Student: The target is a KTSC domain-containing protein, with this sequence: MRPREEFFSREDRYSLGFDDESGRYVVSSPVSTGVVDYEEYFELTASQYAQMLADPATAVTFIEECRRREHDDLLMQQPGWNRGTPV

The starting binder is an antibody Fv: VH: QVQLVQSGAEVKKPGASVKVSCKAFGYTFTKYIMHWVRQAPGQGLEWVGWIVIAIGITNYAQKFQGRVTMTRDTSISTAYMELSRLRSDDTAVYYCARTDLGRYELDIWGQGTMVTVSS VL: DIQMTQSPSSVSASVGDRVTIACRASESIENRLNWYQQRPGKAPQLLIYAADNLHSGVPSRFSGSGSGTDFTLTINSLQPEDFATYYCQQVSGGIFTFGGGTKLEIK

Predicted starting complex, target first:
Amino acid sequence: MRPREEFFSREDRYSLGFDDESGRYVVSSPVSTGVVDYEEYFELTASQYAQMLADPATAVTFIEECRRREHDDLLMQQPGWNRGTPV
Amino acid sequence: QVQLVQSGAEVKKPGASVKVSCKAFGYTFTKYIMHWVRQAPGQGLEWVGWIVIAIGITNYAQKFQGRVTMTRDTSISTAYMELSRLRSDDTAVYYCARTDLGRYELDIWGQGTMVTVSS
Amino acid sequence: DIQMTQSPSSVSASVGDRVTIACRASESIENRLNWYQQRPGKAPQLLIYAADNLHSGVPSRFSGSGSGTDFTLTINSLQPEDFATYYCQQVSGGIFTFGGGTKLEIK
């Protein structure tokens, strides 16, 4: 999955974008197994996506909840047995 | 050189609608969010709403829900605010102002458009 | 919604004076507080962003401070062009909120 990136936060380590294949807005953040680094993608409504673009504090709140595994039902790619941890 | 230029003053009767335009110059229009802020005579600043230019999605202050519509035409770098069912307390100067993605501040403002609603 | 209380609503001062203007949020907004200056008959202009950062071209006699809920704008050695109205502004949940404004008048 390689969404078209609209916004990237280096400080808070997340990206906002649009996945053309699924037609979904997404927020992503990096995870690591200690060996492999990859991105976890969470589906957003259009309204959530727009709010996160307009108010970065809203995005940070949501991604911190994702890092605590509070939004796993929104994961676009289900994790395997060796799921990475937030970095 | 970076500037926002708004359409001219409007005089309207109660019950009518008004559409104000805001043309952007000197920057990449689609990389920003456009806000609309109004100021009644002698009063403070009141946020009306914003539109994310790239995707056209809006958020309005609750007070204006159902009466305001914000749009844009990226081919001419112009944002619009339409306010319907006008009443006398809609008399105000209406400003457009932009915010960069990832920021909170309104760094460039239009000159304002006076909208007068009187019978 | 976060409520912004700005005080005083007006202040009279002389050229050369030092003036402070306060803005209080109903809950913590960290440093996400901006200040604007509006001269009579003009559009507002950005003065300070993120509580204490001067916008490009703003004179150093202006300064901002505070975090959390309590914020201050200070103008050292007032100049004639500083007689204007000042507004604070925050954003929370995609909702933008201005303080009620402080009118700074010449004594």
């Amino acid at each position: 999955m390689r969404p078209r990136e609209e916004f990237f936060s280096r400080e808070d380590r997340y990206s906002l974008g649009f996945d053309d294949e699924s037609g979904r807005y997404v927020v992503s953040s990096p995870v690591s197994t200690g060996v492999v680094d990859y991105e976890e993608y969470f589906e957003l409504t259009a309204s959530q996506y727009a709010q996160m673009l307009a108010d970065p504090a809203t995005a940070v709140t949501f991604i911190e909840e994702c890092r605590r595994r509070e939004h796993d039902d929104l994961l676009m790619q289900q994790p395997g047995w060796n799921r990475g941890t937030p970095v | 050189q970076v500037q926002l230029v708004q359409s001219g003053a409007e005089v309207k009767k109660p019950g009518a609608s008004v559409k104000v335009s805001c043309k952007a110059f000197g920057y990449t229009f689609t990389k920003y969010i456009m806000h609309w802020v109004r100021q009644a005579p002698g009063q403070g600043l009141e946020w009306v709403g914003w539109i994310v230019i790239a995707i056209g999605i809006t958020n309005y202050a609750q007070k204006f829900q159902g009466r305001v519509t914000m749009t844009r035409d990226t081919s001419i770098s112009t944002a619009y605010m339409e306010l319907s069912r006008l009443r006398s307390d809609d008399t105000a100067v209406y400003y457009c102002a932009r915010t960069d993605l990832g920021r909170y501040e309104l760094d460039i403002w239009g000159q304002g458009t006076m909208v007068t609603v009187s019978s | 919604d976060i409520q912004m209380t700005q005080s005083p609503s007006s202040v009279s001062a002389s050229v050369g004076d030092r003036v402070t203007i306060a803005c209080r949020a109903s809950e913590s907004i960290e440093n996400r507080l901006n200040w604007y200056q509006q001269r009579p008959g003009k559009a507002p202009q950005l003065l300070i962003y993120a509580a204490d950062n001067l916008h490009s071209g703003v004179p150093s006699r202006f300064s901002g401070s505070g975090s959390g809920t309590d914020f201050t704008l200070t103008i050292n050695s007032l100049q004639p062009e500083d007689f204007a109205t000042y507004y604070c502004q925050q954003v929370s949940g995609g909702i933008f909120t201005f303080g009620g404004g402080t009118k700074l008048e010449i004594k």

How does it sit on the target?

Tutor: The structures and their effects on binding are all computed estimates, with no experimental test behind them. H: and L: mark the heavy and light chains, target residues have no prefix, and numbering is sequential along each chain.

The antibody covers a mostly helical patch. In CDR-H2, H:W50 lies against A50, Q51 and A54, H:V52 against A50, H:I55 against Y49, and H:I57 against A46 and A50. H:I33 in CDR-H1 also meets A54. In CDR-H3, H:L101 touches L53, while H:Y104 rests on D55 and P56 and hydrogen-bonds to the A57 backbone. L:R32 in CDR-L1 contacts A57. CDR-L3 gathers at the loop residue D55, which touches L:V91 and forms hydrogen bonds with the backbones of L:G93 and L:G94. This design is our initial baseline.

Student: What does the replacement H:W50I do?

Tutor: It is predicted to destabilize the complex greatly. Tryptophan spreads across A50, Q51 and A54, and alanines leave room for a broad ring to lie close to the helix. Isoleucine probably cannot cover that surface, though the variant has no reliable placement to confirm this.

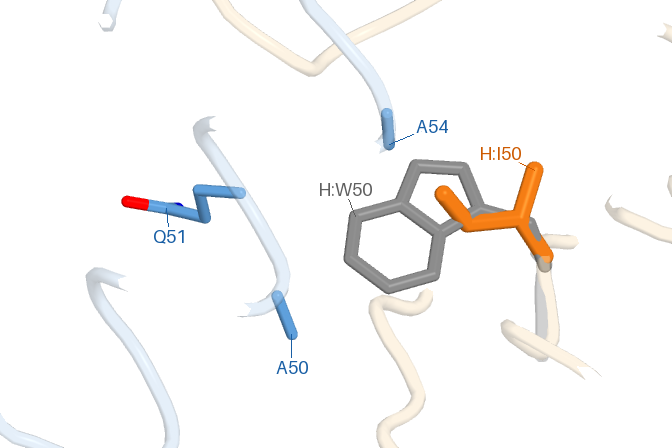
H:W50I is overlaid on the baseline pose, with the old side chain gray, the new one orange, and target residues A50, Q51 and A54 blue. In every panel, a dashed line is a polar contact in that particular model; the description keeps to bonds found in a majority of the models.

Student: And H:I55L?

Tutor: The prediction is a less stable complex. Leucine matches isoleucine in size and greasiness but branches farther from the backbone, so the fit against Y49 may depend on shape. Its own contacts are uncertain.

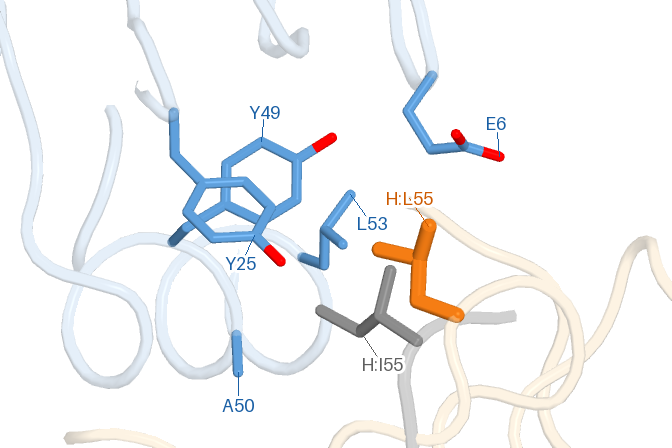
H:I55L is shown with target residues E6, Y25, Y49, A50 and L53.

Student: How does L:V91I fare in the light chain?

Tutor: It is also predicted to destabilize the complex. Valine sits against D55, near the backbone hydrogen bonds of CDR-L3. An extra carbon could crowd that arrangement, but the variant's position is too doubtful to tell.

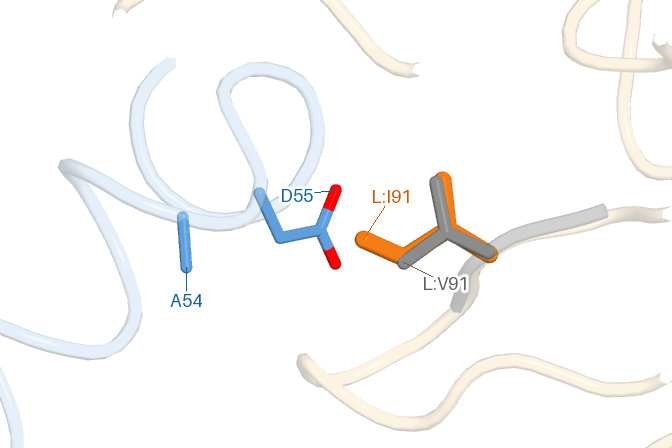
L:V91I appears beside target residues A54 and D55.

Student: What about H:W50M?

Tutor: A large destabilization is expected, and no dependable structure emerges. Methionine is long and hydrophobic, yet like isoleucine it lacks the rigid, wide face that tryptophan offers A50, Q51 and A54. Hydrophobicity alone seems insufficient.

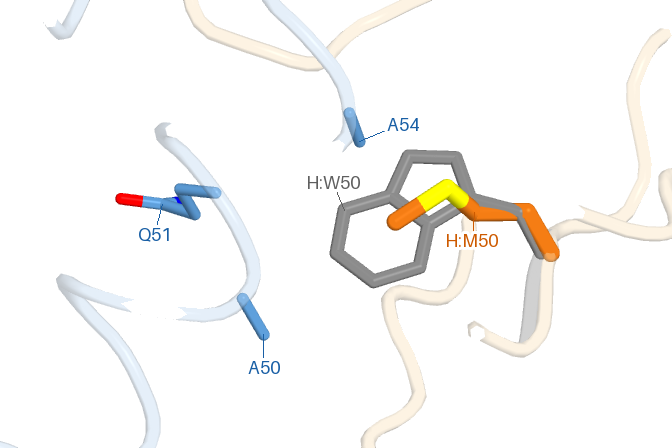
H:W50M is superimposed on the baseline near target residues A50, Q51 and A54.

Student: Suppose H:I57D and H:R103S come together?

Tutor: The pair is predicted to destabilize the complex severely, leaving its geometry unresolved. Aspartate brings a charge to where isoleucine meets the nonpolar A46 and A50, which is plausibly costly. H:R103 only grazes A54 and P56, but might help shape CDR-H3, so neither replacement can take the blame alone.

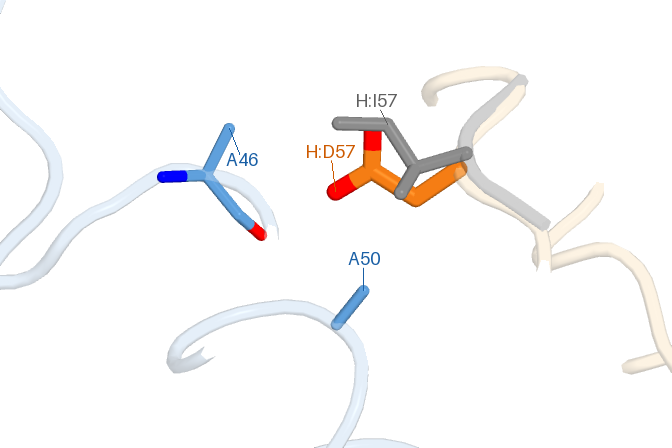
H:I57D is laid onto the baseline pose by target residues A46 and A50.

Student: What happens with H:G102K?

Tutor: The modeled complex is strongly destabilized. This CDR-H3 glycine makes only glancing contact with F7, L53 and P56. Lysine cannot be placed with confidence; it may lack room, or disfavor a backbone turn that glycine allows.

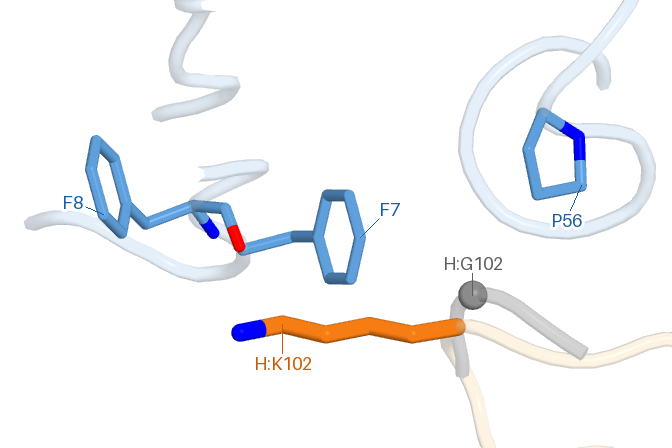
H:G102K is overlaid on the baseline with target residues F7, F8 and P56.

Student: And H:V52L, back in CDR-H2?

Tutor: That is predicted to destabilize the complex sharply. Valine fits against A50, and the longer leucine might push the loop away from the helix. This is an inference, since the new contacts are unclear.

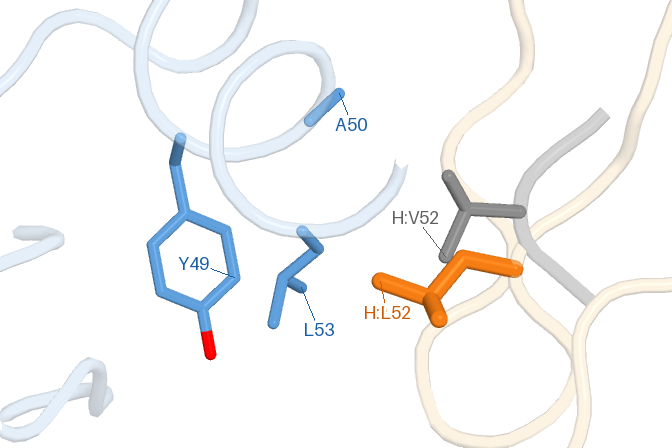
H:V52L is drawn with target residues Y49, A50 and L53.

Student: How about H:I55S with L:V91R?

Tutor: Major destabilization is predicted, with no trustworthy arrangement of the partners. Serine gives up most of the nonpolar surface facing Y49. Arginine could in principle pair with D55, but is much bulkier than the valine there. Either change, or both, could be responsible.

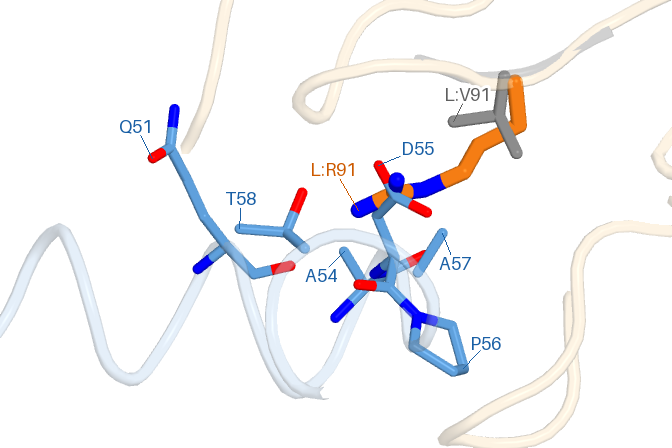
L:V91R is set on the baseline pose among target residues Q51, A54, D55, P56, A57 and T58.

Student: What do L:R32A and L:G93R do together?

Tutor: They are expected to destabilize the complex greatly. Alanine probably loses the contact with A57, while arginine in place of glycine may disturb the backbone hydrogen bond to D55. The variant's placement is uncertain, and the effects cannot be separated.

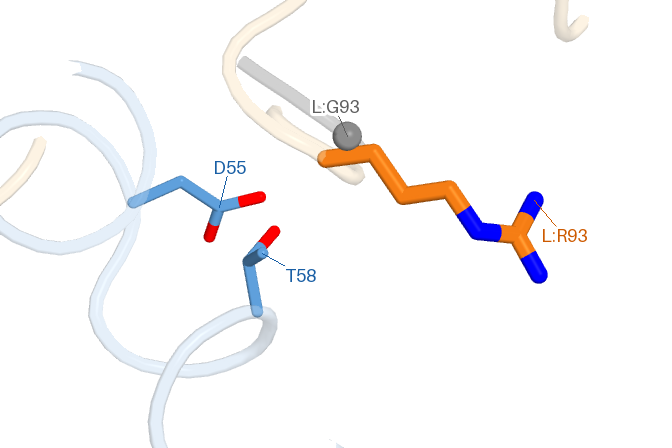
L:G93R is superimposed on the baseline beside target residues D55 and T58.

Student: And H:W50Y combined with L:V91Y?

Tutor: This variant is predicted to be heavily destabilized, and its contacts cannot be read reliably. Tyrosine keeps a ring for A50, Q51 and A54, though a smaller one, and the light-chain replacement adds bulk beside D55. Other replacements at each site are unfavorable alone, so both may contribute.

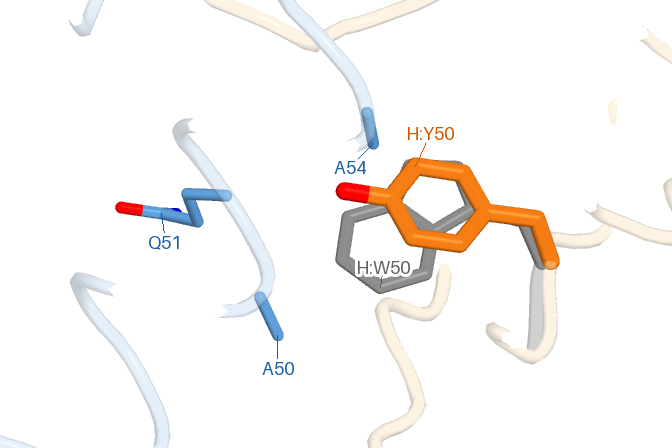
H:W50Y is laid over the baseline with target residues A50, Q51 and A54.

Student: What does H:L101Y do?

Tutor: It is predicted to stabilize the complex greatly, and this variant becomes the baseline. Leucine rests only on L53. Tyrosine keeps that contact and reaches E6 and F7 on a strand. Its longer, aromatic side chain apparently lets CDR-H3 span helix and strand together.

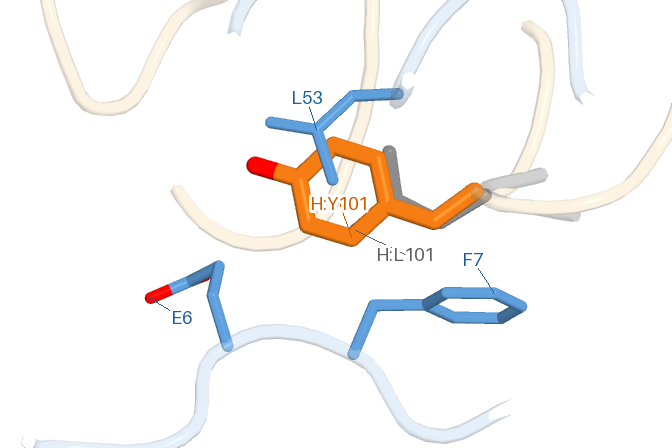
H:L101Y is shown with target residues E6, F7 and L53.

Student: From that baseline, how does H:I55V compare?

Tutor: It strongly destabilizes the modeled complex. In this baseline, isoleucine nestles against both Y25 and Y49. Valine, a carbon shorter, only brushes them, suggesting that reach matters here as well as branching.

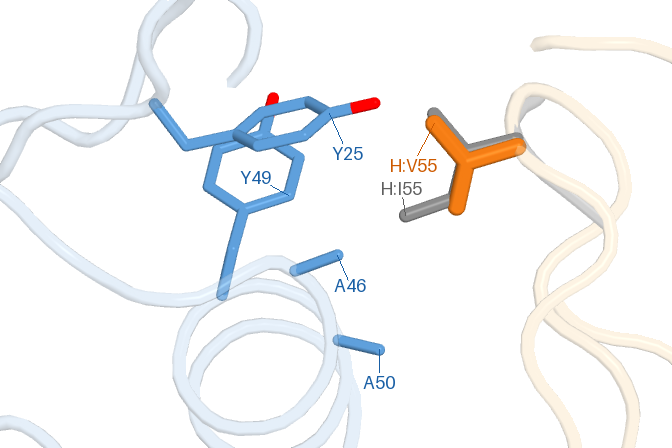
H:I55V appears with target residues Y25, A46, Y49 and A50.

Student: What about H:Y101F?

Tutor: The replacement is predicted to destabilize the complex, so tyrosine stays. Phenylalanine retains L53 but loses the packing against E6 and F7. The hydroxyl may extend or orient the side chain toward the strand, although no specific hydrogen bond is evident.

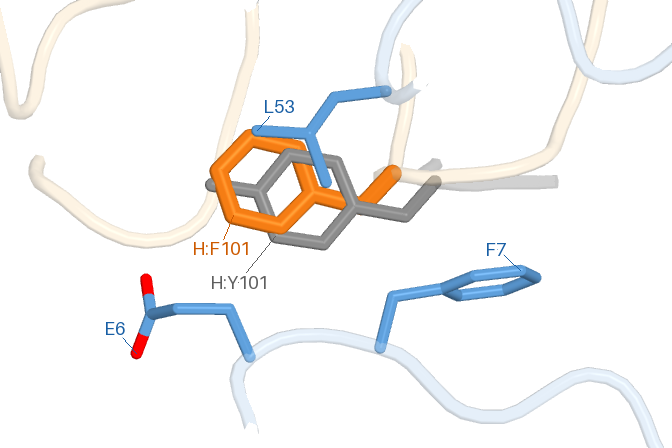
H:Y101F is drawn beside target residues E6, F7 and L53.

Student: And L:G94S?

Tutor: Here the prediction is severe destabilization, without a credible pose. The glycine hydrogen-bonds to D55 through its backbone. Serine has the same backbone groups, so the likely difficulty is crowding or an altered loop shape.

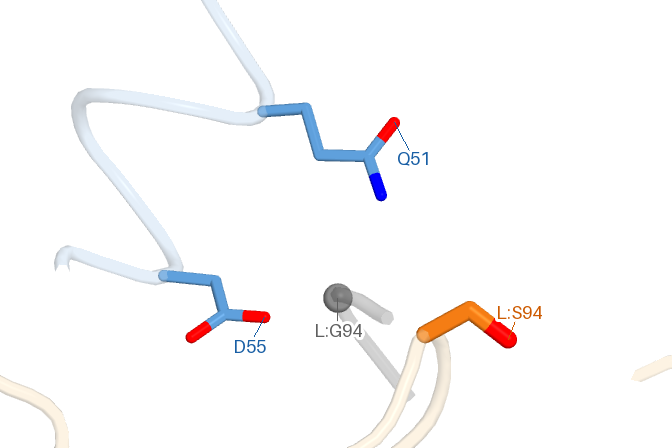
L:G94S is overlaid on the baseline near target residues Q51 and D55.

Student: What comes of H:I57V together with H:Y104T?

Tutor: They are predicted to stabilize the complex, and both enter the baseline. Valine preserves the contacts with A46 and A50. Threonine still meets P56, but gives up tyrosine's packing against D55 and its hydrogen bonds to D55 and the A57 backbone. These contacts do not explain the gain, and neither replacement can be credited alone.

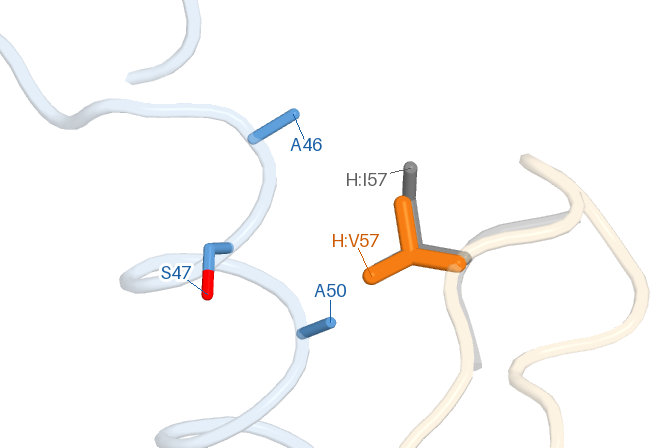
H:I57V is shown with target residues A46, S47 and A50.

Student: How does H:D100Q fare?

Tutor: It is expected to stabilize the complex and is carried into the baseline. Both side chains at this CDR-H3 position merely skim L53, so direct contact offers no explanation. Removing a negative charge near an acidic target might help, as might a change within the loop.

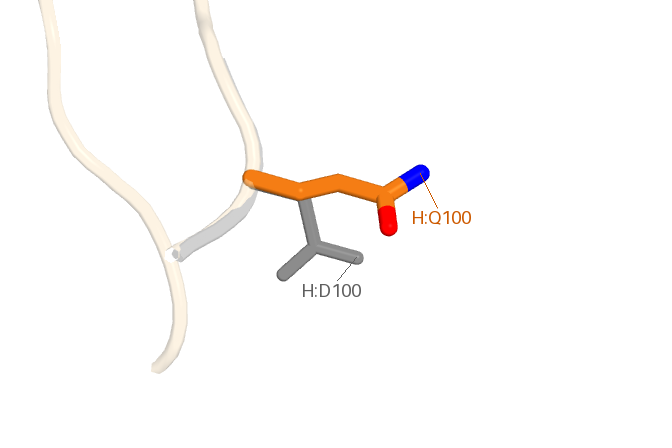
H:D100Q is shown with no target residue close enough to draw.

Student: And H:A54S with L:G93N?

Tutor: Predicted stability is essentially unchanged, so the baseline stays. Neither alanine nor serine at that CDR-H2 position has a lasting target contact. In CDR-L3, asparagine keeps the backbone hydrogen bonds that glycine now makes to Q51 and D55, so this site can apparently accept a side chain.

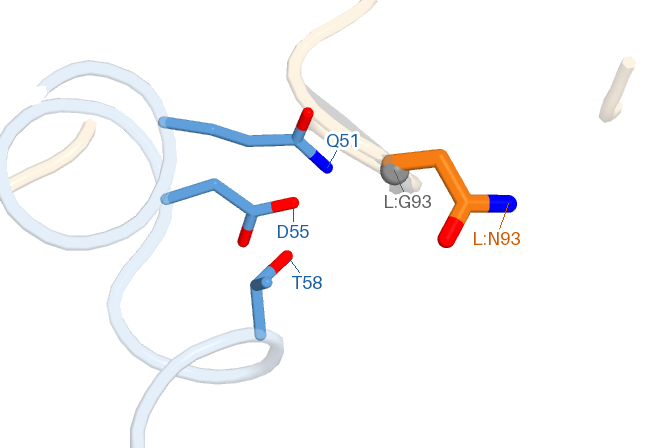
L:G93N appears with target residues Q51, D55 and T58.

Student: What does H:I55E do?

Tutor: It is predicted to destabilize the complex greatly. Glutamate still touches Y25 and gains a hydrogen bond to it, but loses isoleucine's packing against Y49. That bond probably cannot repay the lost contact and the cost of partly burying a charge.

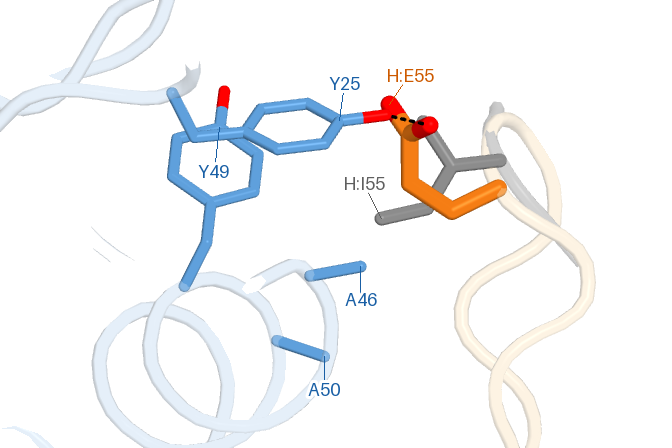
H:I55E is drawn with target residues Y25, A46, Y49 and A50.

Student: Which design is best overall?

Tutor: The one carrying H:I57V, H:D100Q, H:L101Y and H:Y104T, which is predicted to form a far more stable complex than the start. Its sequence is: VH: QVQLVQSGAEVKKPGASVKVSCKAFGYTFTKYIMHWVRQAPGQGLEWVGWIVIAIGVTNYAQKFQGRVTMTRDTSISTAYMELSRLRSDDTAVYYCARTQYGRTELDIWGQGTMVTVSS VL: DIQMTQSPSSVSASVGDRVTIACRASESIENRLNWYQQRPGKAPQLLIYAADNLHSGVPSRFSGSGSGTDFTLTINSLQPEDFATYYCQQVSGGIFTFGGGTKLEIK

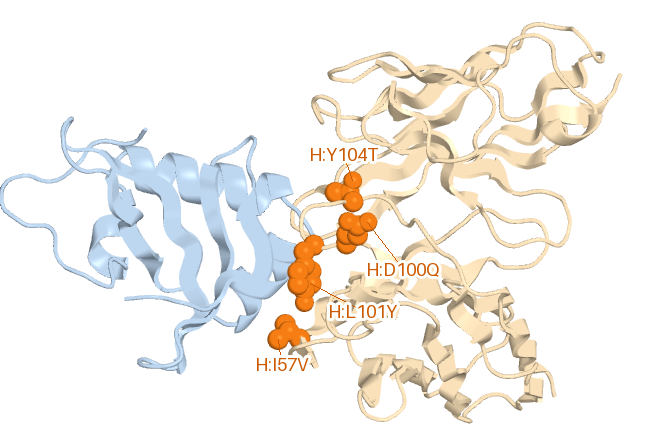
The whole final complex has the target in pale blue and the binder in pale orange, with side chains that differ from the start as orange spheres.

Student: So what does this target want from a binder?

Tutor: The predictions favor closely fitted nonpolar side chains along the helix: broad H:W50 over A50, Q51 and A54, compact H:V52 and H:V57 at A50, and H:I55 against Y25 and Y49. They prefer tyrosine to leucine or phenylalanine where H:Y101 spans F7 and L53, and neutral H:Q100 to aspartate. H:T104 on P56 is supported only in combination with H:V57.

Small residues are favored where the backbone does the binding. In the final model, H:G102 hydrogen-bonds to the L53 backbone, L:G93 to Q51 and D55, and L:G94 to D55, with L:V91 alongside; asparagine appears tolerable in place of L:G93. H:I33 on L53 and A54, L:R32 on A57 and a salt bridge from H:K31 to E6 complete the interface, though no variant isolates their contributions.

The predictions argue against shrinking H:W50, enlarging H:V52 or L:V91, adding side chains at H:G102 or L:G94, and shortening, reshaping or charging H:I55. On this surface, even a chemically conservative replacement can carry a large predicted cost.